Client: How does a binder cover exposed methionine, isoleucine and leucine side chains while accommodating the acidic and polar groups beside them? That is the problem at this site on a carrier domain-containing protein from Acaryochloris.

The target sequence: MPATNQERVIQVISNILNIPTDKLTLDSSPASIEQWESMKHINLVLAIEEEFDVQFDDEQIAELQSVKSIITAVENTSA

The starting minibinder, 93 residues long: KDDDDDDDDDDAEKKERIAELMSWFLDRFDDLVEIYAEKKGIDELSDDELEKLYFKYMAFIKDFVKEAAESEEDVSDDEKREAFDSFIDEIAN

This is the structural model for those sequences.
């Protein structure tokens, strides 16, 4: 079966943060996960941009405050 | 197999250079806040202003390191400082 956008986003986050996918939830965020510090966040944004061929500006990056919000942003920007 | 092995080695070196570049800018966020506050003539930024400045800076860093990753040349200290100063001028005006 092809991977959903949710599955793809979670896999990218897992790889960047080095956290197993089954430890990530839609509510996972930089505020709740210590490994999700500023440098990791920038790397994560870059990895999402590459995976989905999108580009985020500062206003969009500010909204990327959870796994759920990243999925939403990917779906809104790539739709 | 040849593409994977060579690409992985180059990626590791590039990631280290990018991480050092990111760290350089991130370490200077406190300086950015002080300079911005001085240029705006305010004593202290609100939490909302700090958050907005932080994400503008993150977007700048992201774009800068993305461009740097496409180059084989290291970013010099002068280039980092010039970029930092130019960013401050842009957001403070």
């Amino acid at each position: 079966m092809p991977a959903t956008n949710q599955e793809r986003v979670i896999q990218v986050i897992s790889n960047i943060l080095n956290i197993p996918t089954d430890k990530l939830t839609l509510d996972s965020s930089p505020a709740s996960i210590e490994q999700w510090e500023s440098m990791k966040h920038i790397n994560l944004v870059l990895a999402i941009e590459e995976e989905f061929d999108v580009q985020f500006d500062d206003e969009q990056i500010a909204e990327l405050q959870s796994v759920k919000s990243i999925i939403t942003a990917v779906e809104n920007t790539s739709a | 197999k040849d593409d994977d092995d060579d690409d992985d080695d180059d990626d590791a070196e590039k990631k280290e250079r990018i991480a050092e570049l990111m760290s350089w800018f991130l370490d200077r966020f406190d300086d950015l806040v002080e300079i911005y506050a001085e240029k705006k003539g305010i004593d202290e930024l609100s939490d909302d202003e700090l958050e907005k400045l932080y994400f503008k800076y993150m977007a700048f860093i992201k774009d800068f390191v993305k461009e740097a990753a496409e180059s084989e040349e290291d970013v010099s200290d002068d280039e980092k400082r010039e970029a930092f100063d130019s960013f401050i001028d842009e957001i403070a005006n």

Consultant: The binder meets this mostly helical site with its first two helices. All structures and binding outcomes here are computed, and only experiments could confirm them.

Client: What comes of these binder edits: S to M at position 23, L to I at 26, A to H at 59 and K to N at 62?

Consultant: A large predicted loss, with no reliable bound arrangement. Binder K62 originally lies against target V45, L46 and I61 and forms a salt bridge with E49. Short, neutral asparagine probably cannot do both jobs, though any of the edits could contribute.

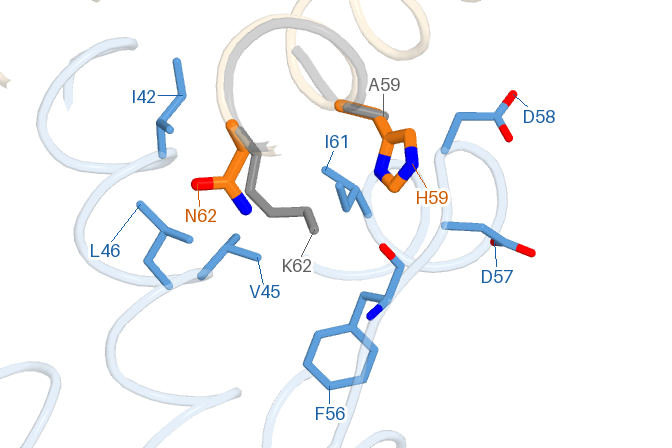
K to N at 62 and A to H at 59, overlaid on the earlier pose near target V45, L46 and D58, with old side chains gray, new ones orange and target residues blue. Only one of the repeated predictions is pictured each time, with dashes for its possible hydrogen bonds; only those that persist from model to model count as bonds in the text.

Client: And L to M at position 26, K to R at 56, V to N at 65 and K to I at 66?

Consultant: This variant is expected to be a much weaker binder, and its placement is uncertain. The original lysines pair with target D58 and E49. Arginine keeps the charge but isoleucine does not, which may be part of the cost.

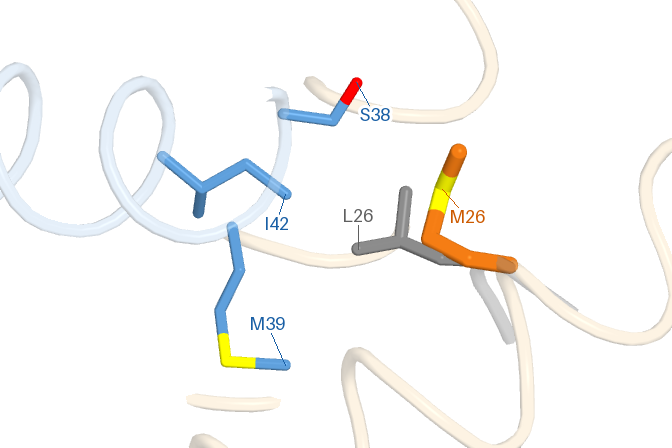
L to M at 26, overlaid on the earlier pose beside target S38, M39 and I42.

Client: What about A to F at position 19 with M to N at 58?

Consultant: They are expected to reduce affinity sharply, leaving no dependable pose. Binder M58 rests on target H41 and I42, while A19 only grazes target M39. Lost hydrophobic cover or added bulk could be responsible.

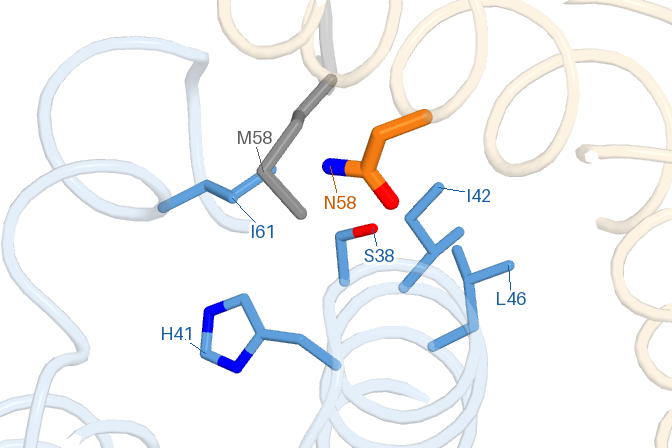
M to N at 58, near target H41 and I42.

Client: Suppose we take A to Q at position 19 and E to K at 70?

Consultant: That gives a predicted gain, and both edits carry forward into the best design so far. Glutamine's longer side chain hydrogen-bonds to target N43, and binder K62 adds a hydrogen bond to the target's F56 backbone. Position 70 makes no lasting contact either way, so Q19 seems the likelier cause, though it is not isolated.

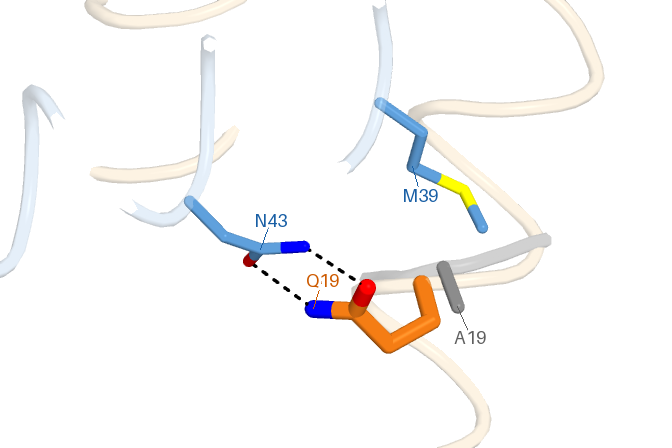
A to Q at 19, beside target M39 and N43.

Client: How do L to V at position 26 and F to M at 55 fare?

Consultant: The predicted loss is large, and the binder cannot be placed reliably. L26 covers target S38, M39 and I42, and F55 covers target I61 and A62. Smaller replacements may leave both patches poorly filled.

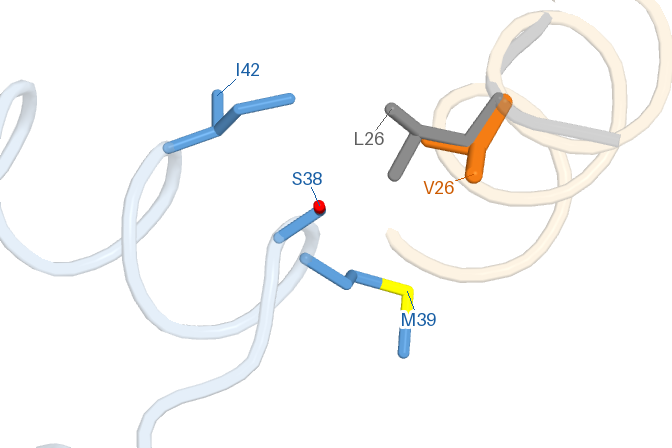
L to V at 26, overlaid on the earlier pose near target S38, M39 and I42.

Client: And A to D at position 59 with K to H at 66?

Consultant: A much weaker binder is expected, with no clear pose. Aspartate replaces an alanine touching target D58, plausibly causing repulsion. Histidine, mostly neutral, is unlikely to preserve lysine's salt bridge to target E49.

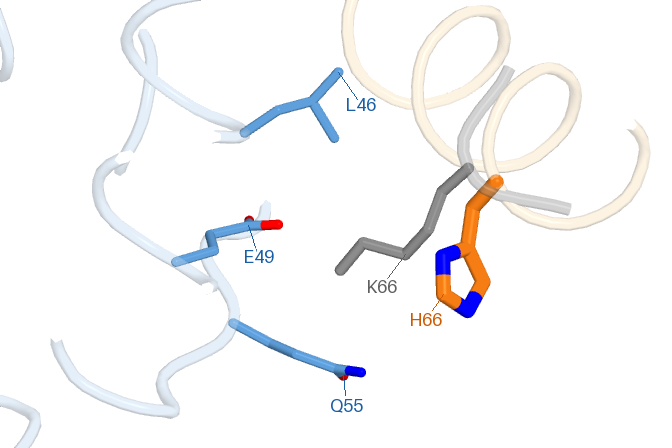
K to H at 66, overlaid on the earlier pose near target L46 and E49.

Client: What follows from Y to V at position 54 and F to M at 55?

Consultant: A large predicted loss. Tyrosine's hydrogen bond to target S38 disappears, and valine meets I42 instead. Methionine touches target D58 and I61, where phenylalanine covered I61 and A62. The binder shifts, moving its M22 from target M39, I42 and N43 to L46, so one or both rings may help position it.

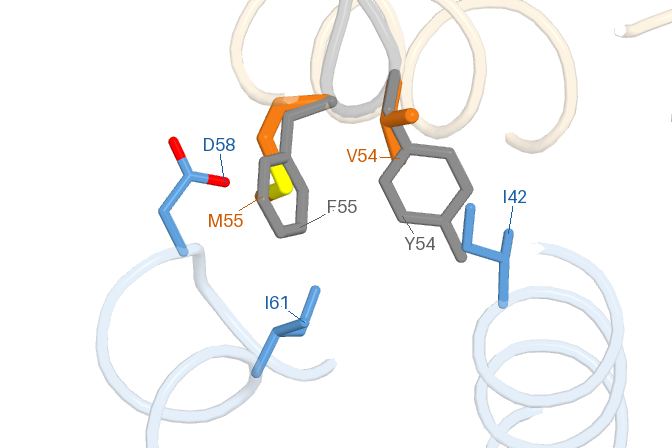
F to M at 55 and Y to V at 54 near target I42, D58 and I61, with the old binder overlaid on the new pose.

Client: What about D to N at position 2, S to K at 23, L to A at 32 and F to Y at 55?

Consultant: These are expected to enhance affinity, and all four join the best design so far. Tyrosine keeps the ring against target I61 and A62 and adds a hydrogen bond to Q65. Lysine settles against target M39, which serine only brushed, and binder Q19 now lies there too. Positions 2 and 32 have no consistent target contact. No single edit can take the credit.

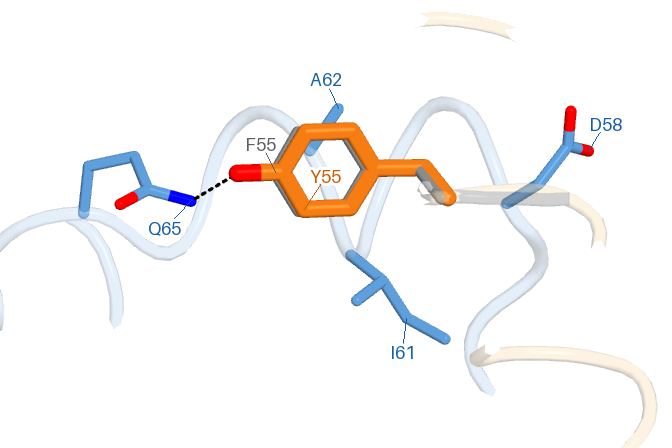
F to Y at 55, beside target I61, A62 and Q65.

Client: And S to T at position 46 with D to E at 48?

Consultant: Predicted affinity is essentially unchanged, and neither edit is kept. These conservative swaps, in a loop and the second helix, involve no stable target contact before or after.

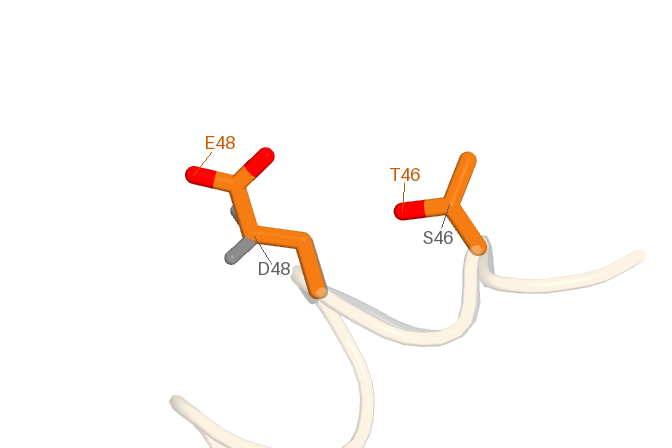
S to T at 46 and D to E at 48, with no target residue close enough to draw.

Client: Then M to L at position 22, Y to H at 54, Y to W at 55 and K to R at 56?

Consultant: This is expected to be a weaker binder. Leucine trades target N43 for M39, and tryptophan reaches target H41. However, the hydrogen bonds to target S38 and Q65 and the salt bridge to D58 vanish. The added packing apparently cannot compensate.

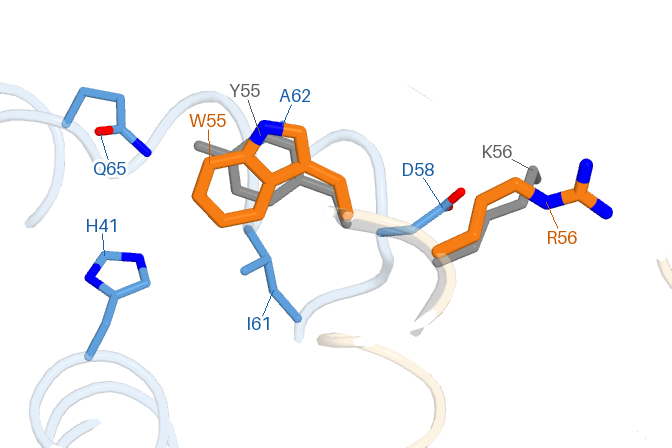
Y to W at 55 and K to R at 56, near target H41, D58 and Q65.

Client: How about Y to Q at position 55 and K to Q at 62?

Consultant: Affinity is expected to fall steeply, and no trustworthy pose emerges. Glutamine can hydrogen-bond, but it offers neither a ring for target I61 and A62 nor a charge for E49, which may explain the result.

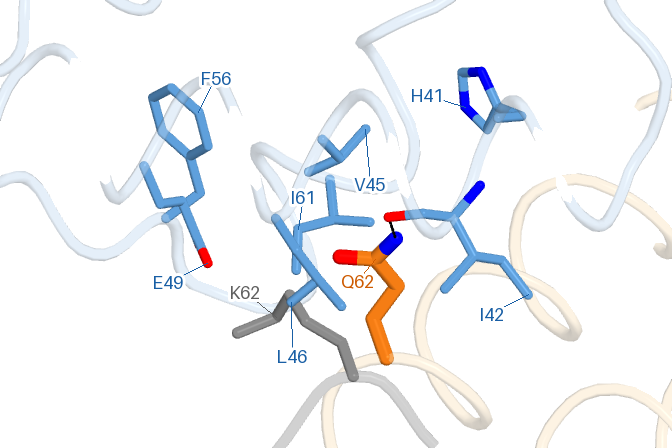
K to Q at 62, near target V45, L46, E49 and F56.

Client: What of Y to F at position 54, Y to A at 55, K to L at 62 and K to Y at 66?

Consultant: A predicted loss. Leucine keeps hydrophobic contact with target V45 and L46, and alanine with I61 and A62, but the new rings merely skim target S38 and Q55. Both salt bridges to target E49 go, as do the hydrogen bonds to S38, Q65 and F56, suggesting that packing alone serves this site less well.

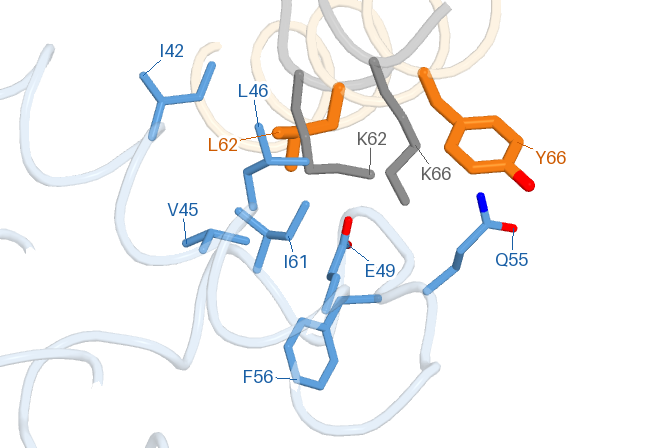
K to L at 62 and K to Y at 66, near target L46, E49 and Q55.

Client: And Y to I at position 54 with V to I at 65?

Consultant: They are expected to reduce affinity greatly, with the pose unresolved. Isoleucine cannot reproduce tyrosine's hydrogen bond to target S38. Binder V65 scarcely reaches target L46, so the contacts say little about that edit.

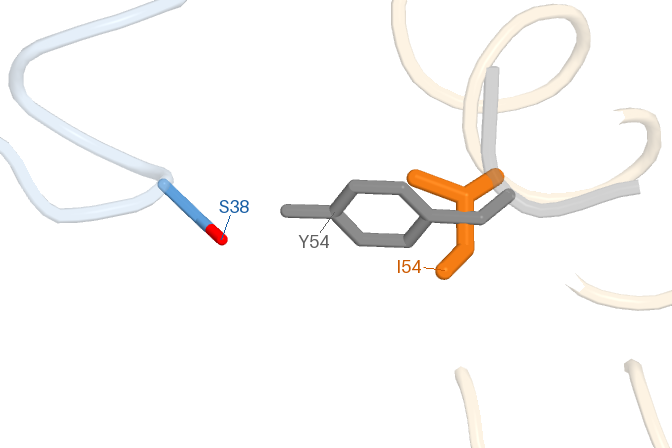
Y to I at 54, overlaid on the earlier pose beside target S38.

Client: What do D to E at position 7 and M to I at 22 do?

Consultant: They leave predicted binding about level and are not carried forward. Isoleucine stays on target I42 and exchanges N43 for M39, suggesting some tolerance in hydrophobic shape. Position 7 remains outside the interface.

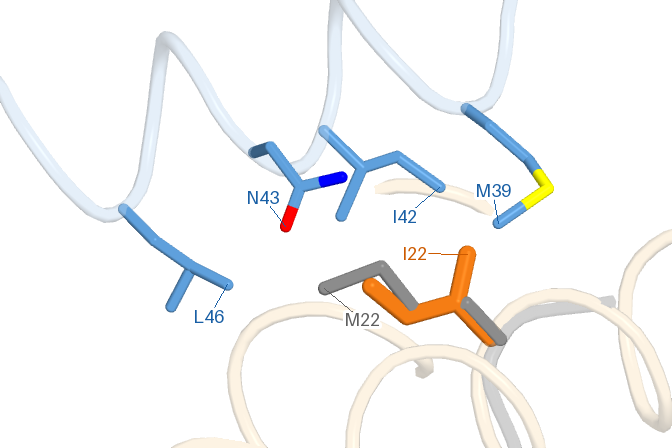
M to I at 22, near target M39, I42 and N43.

Client: And Y to V at position 55 with A to R at 59?

Consultant: Together they bring a predicted loss. Arginine adds a salt bridge to target D58, which alanine simply touched. But valine drops the hydrogen bond to target Q65, and binder K62 loses its bond to the target's F56 backbone, perhaps outweighing the new pairing.

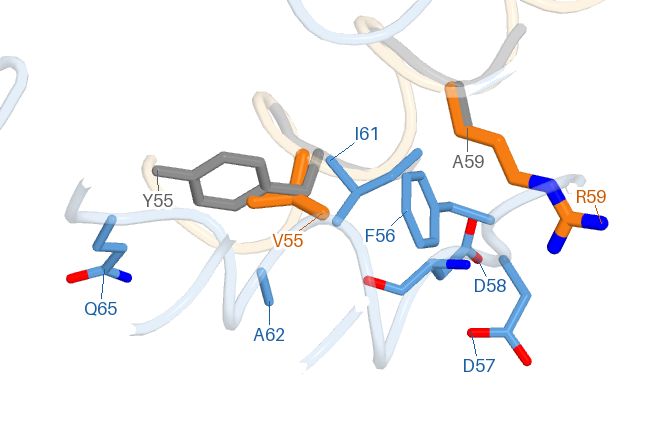
Y to V at 55 and A to R at 59, near target F56, D58 and Q65.

Client: What happens with Y to M at position 54 and K to N at 62?

Consultant: The variant is expected to be a far weaker binder, without a convincing pose. It removes both the hydroxyl suited to target S38 and the charge paired with E49; either could matter.

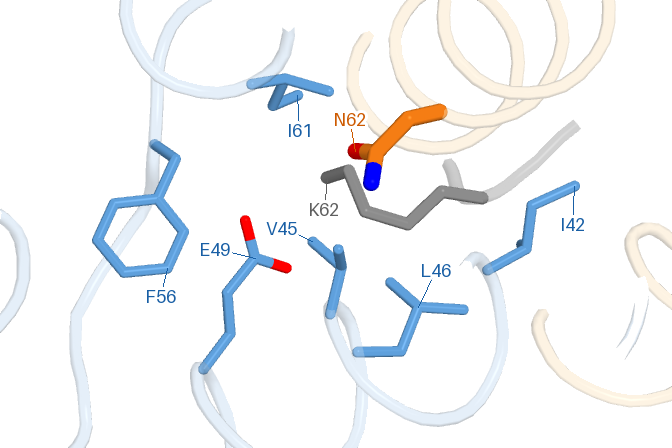
K to N at 62, near target V45, L46 and E49.

Client: And K to W at position 23 with V to Q at 65?

Consultant: A large loss is predicted, and the binding geometry is unclear. Tryptophan might crowd target M39, where flexible lysine fits, while glutamine brings a polar group near target L46. The contacts do not settle the cause.

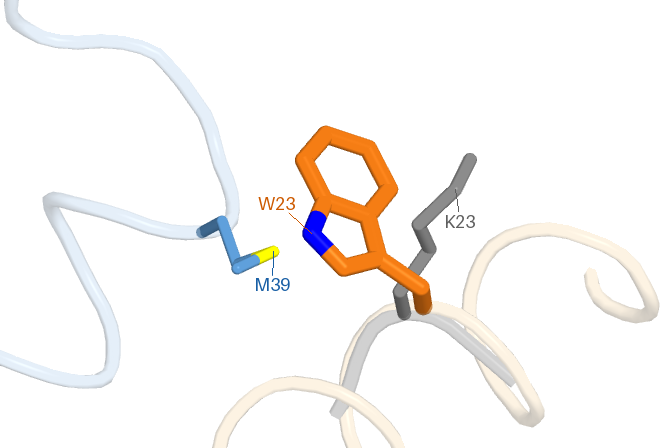
K to W at 23, overlaid on the earlier pose beside target M39.

Client: Which design comes out best overall?

Consultant: The one combining A to Q at position 19, E to K at 70, D to N at 2, S to K at 23, L to A at 32 and F to Y at 55. It is expected to be a stronger binder than the start, and its interface is confidently modelled.

Its sequence: KNDDDDDDDDDAEKKERIQELMKWFLDRFDDAVEIYAEKKGIDELSDDELEKLYYKYMAFIKDFVKEAAKSEEDVSDDEKREAFDSFIDEIAN

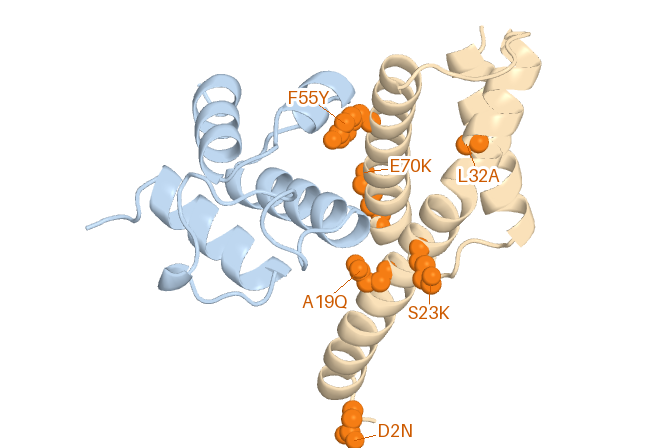
The final complex, with the target pale blue, the binder pale orange and side chains differing from the start as orange spheres.

Client: So what does this target want?

Consultant: The predictions favor hydrophobic cover bordered by polar partners. Binder M22, L26, M58 and I61 surround target I42, with isoleucine tolerated at 22, while K23 lies on target M39. Glutamine at 19 and tyrosines at 54 and 55 hydrogen-bond to target N43, S38 and Q65, respectively. Lysines meet the acids: 56 pairs with target D58, and 62 and 66 with E49. K62 also supplies packing and a backbone hydrogen bond.

Because the edits come in groups, individual preferences remain inferences. Still, the predictions disfavor variants that remove the rings at 54 and 55, neutralize 62 or 66, reshape L26, make 58 or 65 polar, or put an acid at 59 opposite target D58.